The target is a colicin D immunity protein domain-containing protein from a Deltaproteobacteria bacterium.

Target sequence: MTKRQKECLREYITLLRDFVAGKIDSAAFETSYLKKFKTEETELPEFAFLALDRLFADVDAYCGDINLRPSTLDGIGDEELRTSAKRALSQLAQIA

Starting minibinder sequence: SEFRERIEKYFEEYKEVDDNLEEVEEVLEKLEDLLDEIKLEEEETEDEDDAEDLKEDRVYIMWKIRRVEVNLKELRKKKAKEELQ

Backbone model:
């Protein structure tokens, strides 16, 4: 991996660690993750993309309003999102 | 590869219409069709170097598709909110 790719990957890892550690809540994580993923210009290798894309699917499905979850058939809650973030962190930490 | 230029053409088309729900949906369909073409070519190619180039194109277009999908979700939320008023 290039220096730019390693730096980019470390930024994702930092965000994931903060969320997993409880330093930011699910809503802040969702906002930050979607913004970073949406604007990503670094061409990361396939293994990094697959880990981030798998997490993206869960972030995209996340619904933080418990009153709205019964009305969304595929929504996930805070605990499921945190589990997905832990998985992605483990995958990325092995590479970095 | 020749796919990179086609990906960039459709993504530029997206950027020109990125606030129009129907136009964004049309460009997303073009990108998804192009992804299918890349996947098929990747499956059929036997040359290791060519397969690696196609894999890179597949990852590249998937990043573009995800960016379009996030914007599309936001456009759909905005439209739904306006209709409730």

All structures and effects of sequence changes described here are inferred from computer predictions, not measured.

What does Arg66Asn do to the starting design? Arg66, in the binder's third helix, lies against target Phe37 and Phe56 and forms a salt bridge with target Asp53.

Prediction: Computed binding goes down sharply, and the substitution is dropped. The complex cannot be modelled with confidence, so the new contacts are unknown. Short, neutral asparagine probably replaces neither arginine's charge nor its reach.

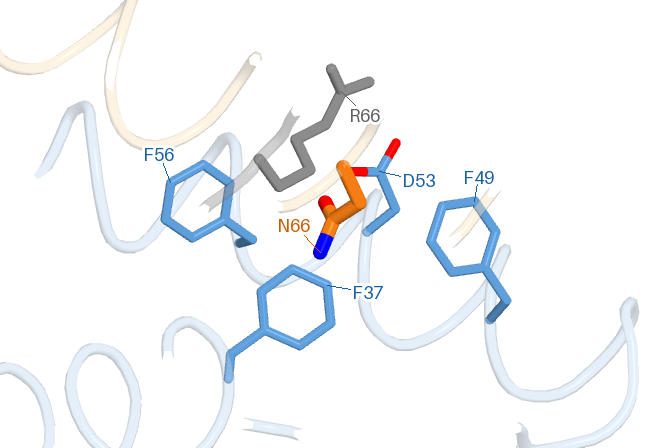
Binder Arg66Asn near target Phe37, Phe49, Asp53 and Phe56, with the old side chain gray, the new one orange and target residues blue. Here and below, any dashes link polar atoms that lie close in one sampled model; the description keeps to bonds found in a majority of the models.

How does Met62Ser/Lys73Arg fare? In the same helix, Met62 touches target Phe49, while Lys73 rests on target Asp60, pairing with its charge and hydrogen-bonding to its backbone.

Prediction: Predicted binding is essentially unchanged, so the starting design remains the current lead. Ser62 still touches Phe49. Arg73 loses the backbone bond but keeps the packing and salt bridge, which may be enough here.

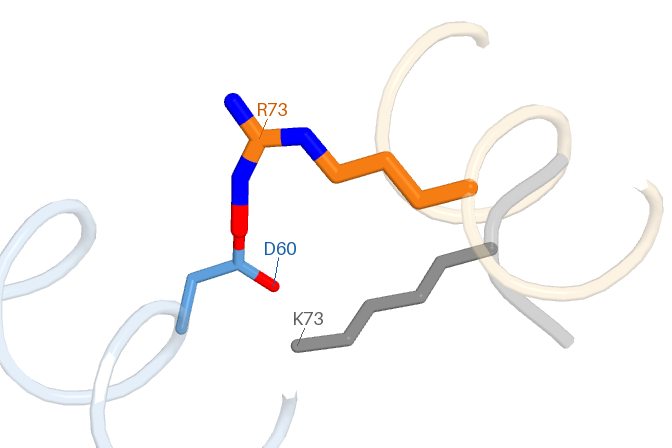
Binder Lys73Arg beside target Asp60.

What about Lys73Arg alone, replacing the lysine that meets target Asp60?

Prediction: Computed binding holds steady, and the variant is set aside. Arginine again keeps the salt bridge without the backbone bond. Comparison with the previous variant suggests that shrinking binder Met62 costs little.

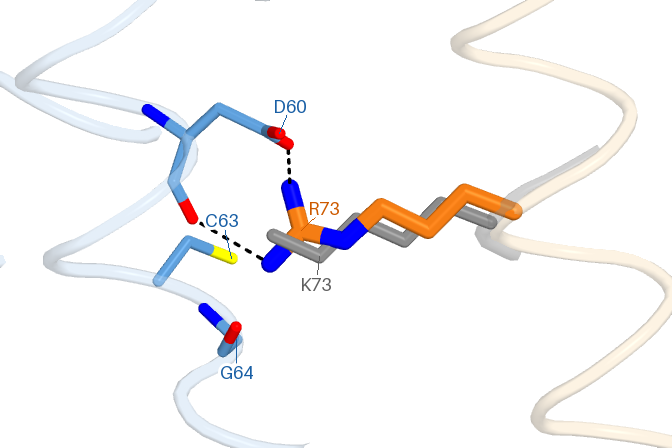
Binder Lys73Arg with target Asp60, Cys63 and Gly64.

What follows from Lys55Arg? Binder Lys55, earlier in the third helix, packs against target Glu46 and forms a salt bridge with it.

Prediction: Predicted binding is about the same, and lysine stays. Arg55 touches Glu46 without the salt bridge, perhaps affordable because binder Arg58 also pairs with that glutamate in the current lead.

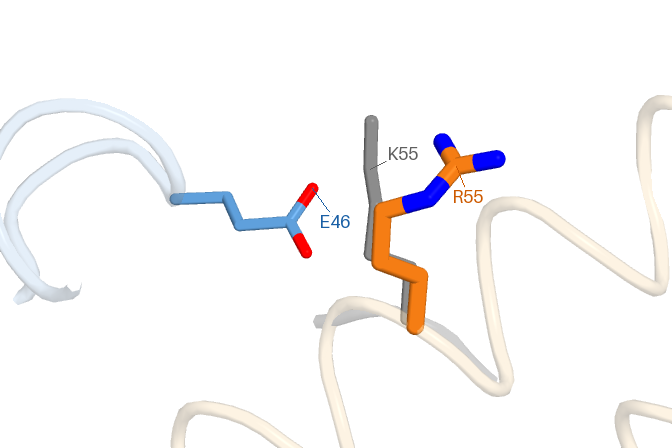
Binder Lys55Arg beside target Glu46.

What is the effect of Arg4Pro/Met62Phe? Arg4, in the binder's first helix, forms a salt bridge with target Glu43, and Met62 contacts target Phe49.

Prediction: Predicted binding is greatly reduced, with no reliable placement of the binder, and neither substitution is kept. Proline removes a charge and may disturb the helix, while phenylalanine may crowd the interface. Either could be responsible.

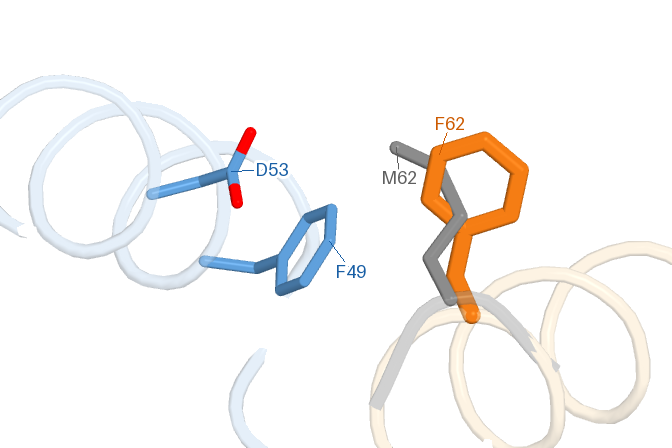
Binder Met62Phe near target Phe49 and Asp53.

How does the complex respond to Arg67Lys? Arg67, in the third helix, lies along target Lys38, hydrogen-bonds to its backbone and forms a salt bridge with Glu41 in the adjoining target loop.

Prediction: Computed binding goes up substantially, and this becomes the current lead. Lys67 retains the packing and salt bridge, but its backbone bond moves to target Glu40. Binder Trp63 also loses contact with target Leu44. Lysine's smaller tip may fit this loop more comfortably.

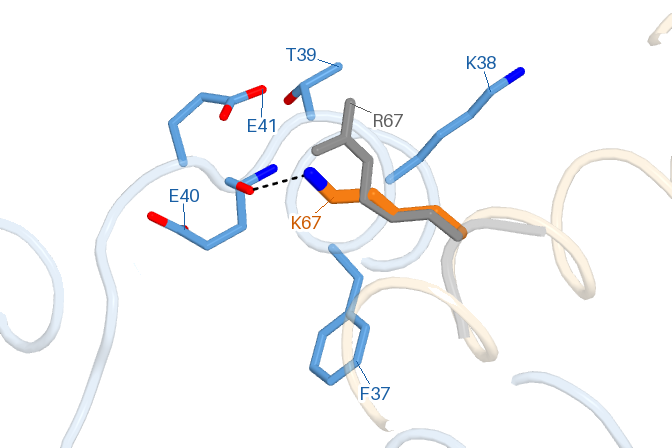
Binder Arg67Lys beside the target stretch from Phe37 to Glu41.

What happens with Arg66Leu? The binder's arginine spans target Phe37 and Phe56 and pairs with target Asp53.

Prediction: Computed binding falls steeply, so arginine is retained. Leu66 touches target Phe37, Phe49 and Phe56 but cannot form the salt bridge. Extra hydrophobic contact apparently does not make up for leaving Asp53 without its partner.

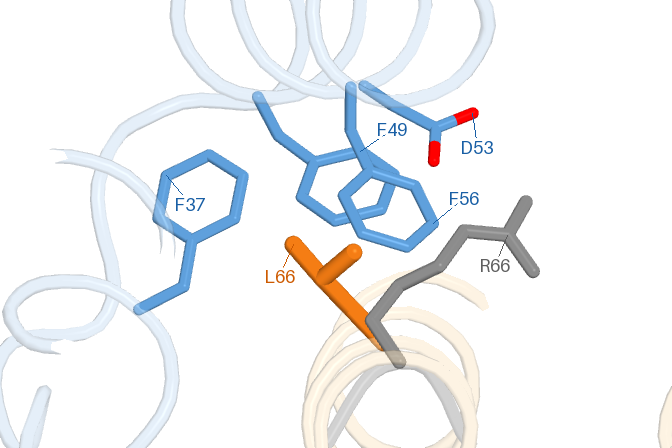
Binder Arg66Leu among target Phe37, Phe49, Asp53 and Phe56.

What does Lys73Arg do in the current lead? Here binder Lys73 forms salt bridges with target Glu30 and Asp60, touches target Leu34 and hydrogen-bonds to the Asp60 backbone.

Prediction: Predicted binding is reduced, and lysine stays. Arg73 keeps the salt bridges and packing, but its backbone bond shifts to target Tyr62. These similar contacts do not clearly explain the decline. A substitution that is neutral in one background can be costly in another.

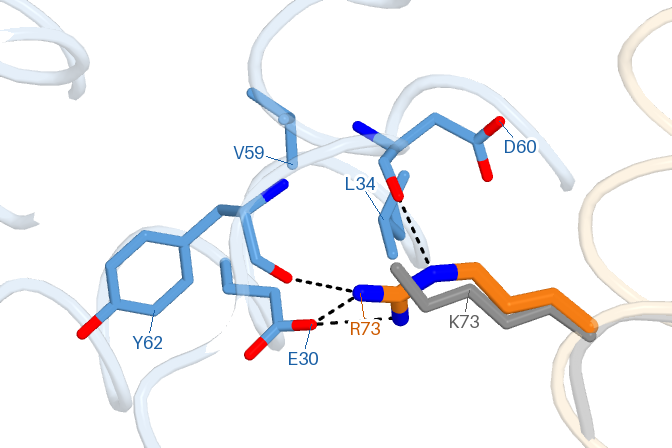
Binder Lys73Arg with target Glu30, Leu34, Val59, Asp60 and Tyr62.

How does Arg66Val compare, again replacing the binder arginine that meets target Phe37, Phe56 and Asp53?

Prediction: Computed binding drops a long way, and the variant is discarded. Val66 touches target Phe37 and Phe49 but neither Phe56 nor Asp53, and binder Arg4 and Tyr60 lose target Glu43. As with asparagine and leucine, the missing long, positive side chain is the likely cause.

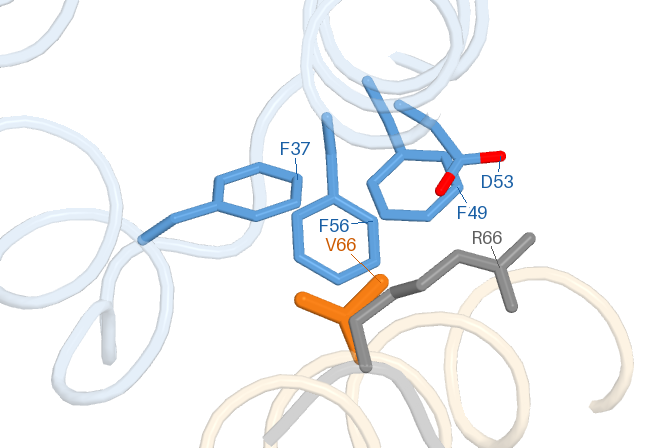
Binder Arg66Val near target Phe37, Phe49, Asp53 and Phe56.

What comes of Val59Leu/Trp63Gln? These binder residues sit a turn apart in the third helix, Val59 against target Glu46 and Phe49, and Trp63 against target Phe37, Glu40 and Phe49.

Prediction: Predicted binding is improved, and both substitutions join Lys67 in the current lead. Leu59 keeps valine's partners. Gln63 gives up Phe37, still touches Phe49 and hydrogen-bonds to the backbone of target Glu40 and Thr42. Binder Lys73 also gains a bond to the target Tyr62 backbone. An amide plausibly suits the loop's polar backbone, though neither substitution is tested alone.

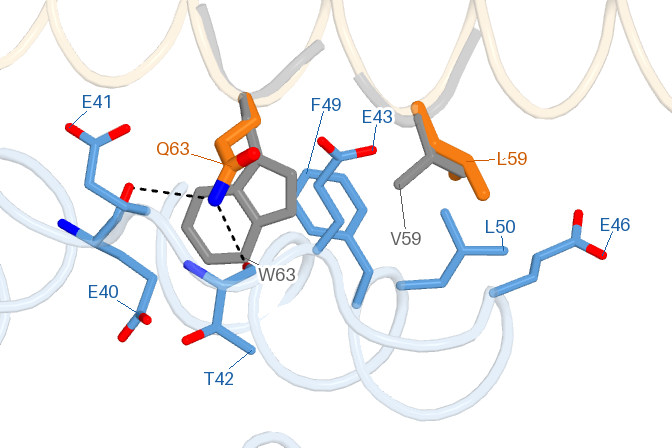
Binder Val59Leu/Trp63Gln with target Glu40, Thr42, Glu46, Phe49 and their neighbors.

What does Val27Ile/Lys39Leu change? Both residues belong to the binder's second helix, and neither consistently touches the target.

Prediction: Computed binding goes down markedly, and the pair is dropped. The new residues also stay clear of the target, yet binder Lys73 loses target Leu34 and Tyr62, and binder Lys77 loses its salt bridge with target Glu30. Altered packing between the binder's helices is possible, but the contacts do not establish a cause.

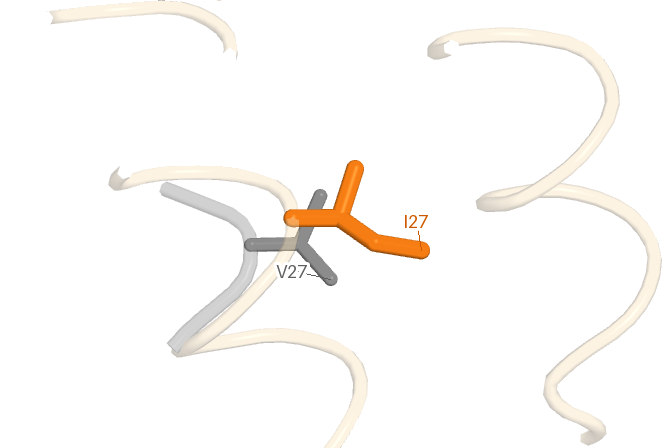
Binder Val27Ile, with no target residue close enough to draw.

What about Glu16Lys/Val70Ile? Glu16, in the binder's first helix, has no steady target partner, while Val70, in the third, rests against target Leu34, Lys38 and Phe56.

Prediction: Predicted binding is effectively unchanged, and the current lead stands. Lys16 makes no lasting contact, and Ile70 additionally reaches target Phe37. Binder Lys73 meanwhile trades its contacts with target Glu30, Leu34 and Tyr62 for a salt bridge to Asp60, so gains and losses may cancel.

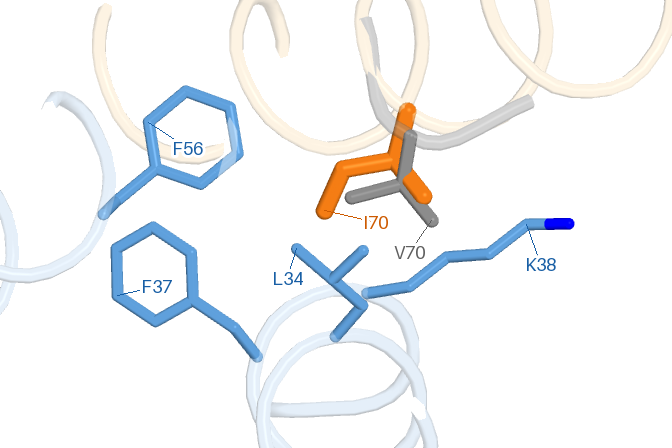
Binder Val70Ile among target Leu34, Phe37, Lys38 and Phe56.

What does Val70Ile do alone, replacing the valine against target Leu34, Lys38 and Phe56?

Prediction: Computed binding stays level, and valine is kept. The added Phe37 contact and the rearrangement of binder Lys73 both recur, tying them to isoleucine and suggesting that Glu16Lys has little effect.

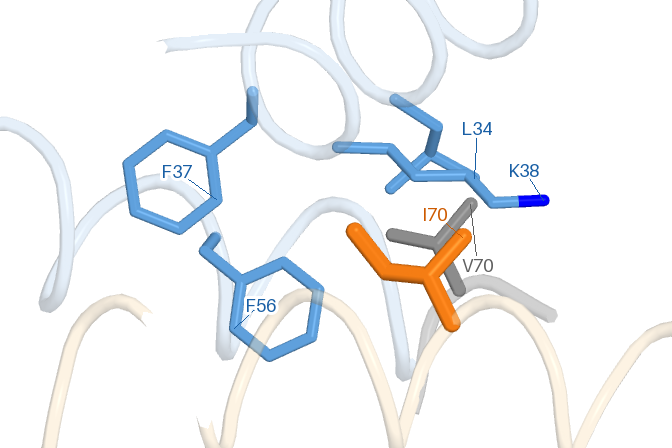
Binder Val70Ile with target Leu34, Phe37, Lys38 and Phe56.

How does Lys55Met/Tyr60Leu fare? Binder Lys55 packs and pairs with target Glu46, and Tyr60, also in the third helix, lies against target Glu43.

Prediction: Predicted binding is strongly reduced, so neither is adopted. Met55 touches Glu46 without a salt bridge, and Leu60 only grazes Glu43. Lys55Arg loses the same bridge at no evident cost, so removing the charge itself or the tyrosine ring may matter more. Their shares cannot be separated.

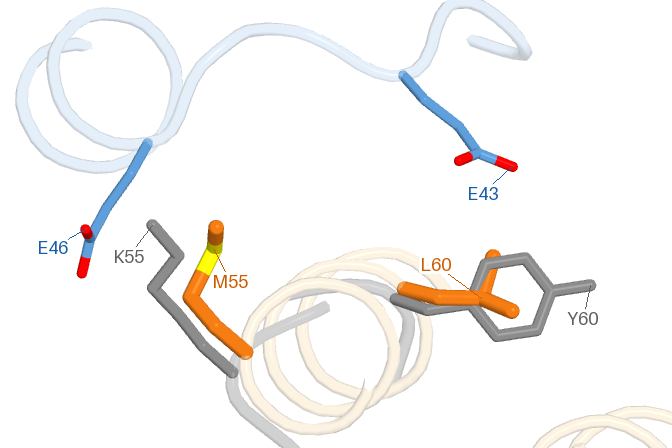
Binder Lys55Met/Tyr60Leu beside target Glu43 and Glu46.

What follows from Glu23Gly? This glutamate in the binder's second helix makes no regular contact with the target.

Prediction: Computed binding hardly moves, and the substitution is not kept. Gly23 likewise stays out of the interface, which probably explains the tolerance, although binder Lys73 loses its bond to the target Tyr62 backbone.

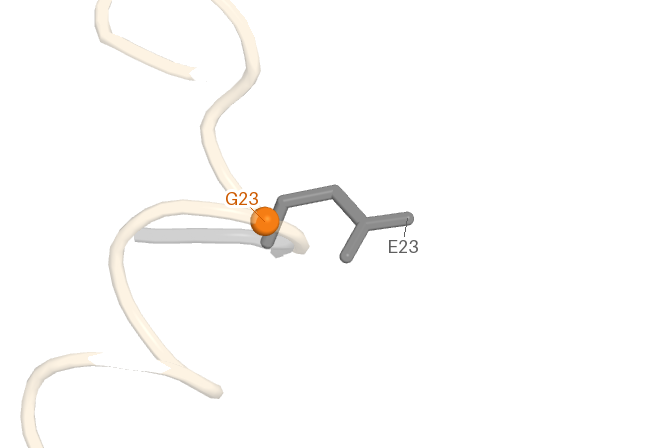
Binder Glu23Gly, with no target residue near enough to draw.

What is the effect of Glu52Tyr/Tyr60Leu? In the binder's third helix, Glu52 has no steady target contact, and Tyr60 rests on target Glu43.

Prediction: Computed binding goes down, leaving the current lead in place. Tyr52 finds no partner, and Leu60 scarcely reaches Glu43. Binder Lys55 also loses its salt bridge to target Glu46, and binder Leu59 leaves target Phe49. Both variants containing Leu60 decline, which suggests a role for the tyrosine ring without isolating it.

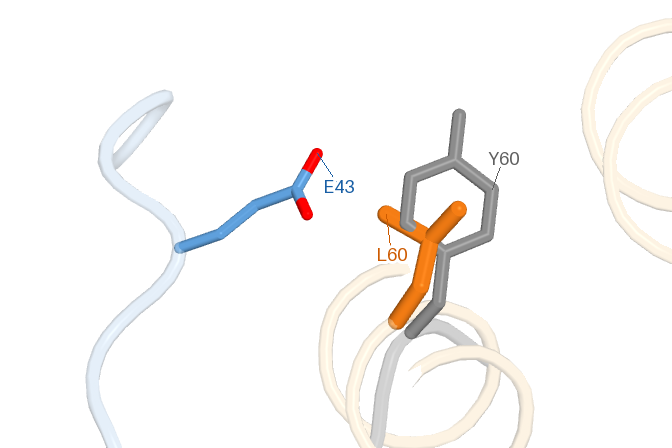
Binder Tyr60Leu beside target Glu43.

What happens with Lys64His/Arg66Leu? In the binder's third helix, Lys64 just brushes target Glu41, while Arg66 meets target Phe37, Phe56 and Asp53.

Prediction: Predicted binding is much reduced, and both are rejected. His64 has no steady contact, and Leu66 again touches the target's phenylalanines without pairing with Asp53. Binder Gln63 also loses its bond to target Glu40. The earlier result for Arg66Leu alone makes it the likely main cause.

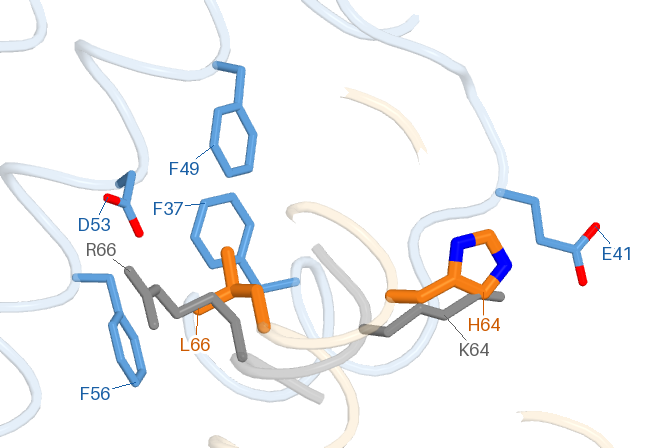
Binder Lys64His/Arg66Leu with target Phe37, Glu41, Phe49, Asp53 and Phe56.

The best design overall carries Val59Leu/Trp63Gln/Arg67Lys. Its interface is modelled with confidence, and its predicted binding is greatly improved over the start.

Final sequence: SEFRERIEKYFEEYKEVDDNLEEVEEVLEKLEDLLDEIKLEEEETEDEDDAEDLKEDRLYIMQKIRKVEVNLKELRKKKAKEELQ

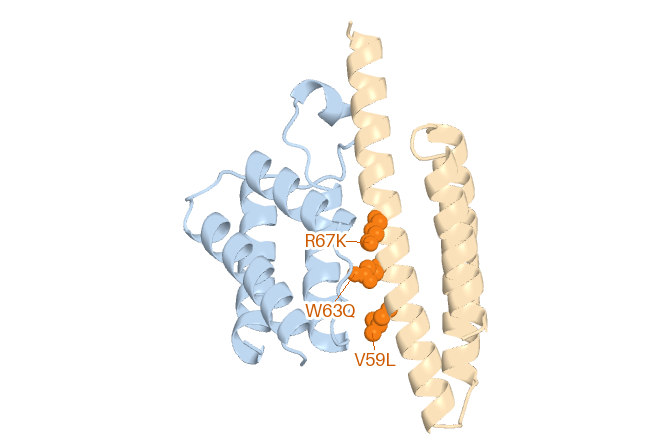
The final complex, with the target pale blue, the binder pale orange and side chains that differ from the start as orange spheres.

For this target, the predictions favor a helix that covers Phe37, Phe49 and Phe56 while offering positive charges to the surrounding acidic residues. Binder Arg66 is the clearest requirement, combining packing with a salt bridge to target Asp53. The target loop from Glu40 to Thr42 favors lysine over arginine at binder position 67, and glutamine at 63 does well together with leucine at 59.

Binder position 70 accepts valine or isoleucine, and 62 tolerates methionine or serine. Once Lys67 is present, lysine is preferred at binder position 73, near target Glu30 and Asp60. Tyr60 and a positive residue at 55 appear worth keeping, though that evidence comes from paired substitutions. Binder Arg4, Arg58, Glu74 and Lys77 supply further modelled salt bridges, none tested alone.

The predictions argue against shorter, neutral side chains at binder position 66, even when they add hydrophobic contact, and against Arg4Pro/Met62Phe. They also caution against assuming that residues away from the interface are free to change, as Val27Ile/Lys39Leu shows.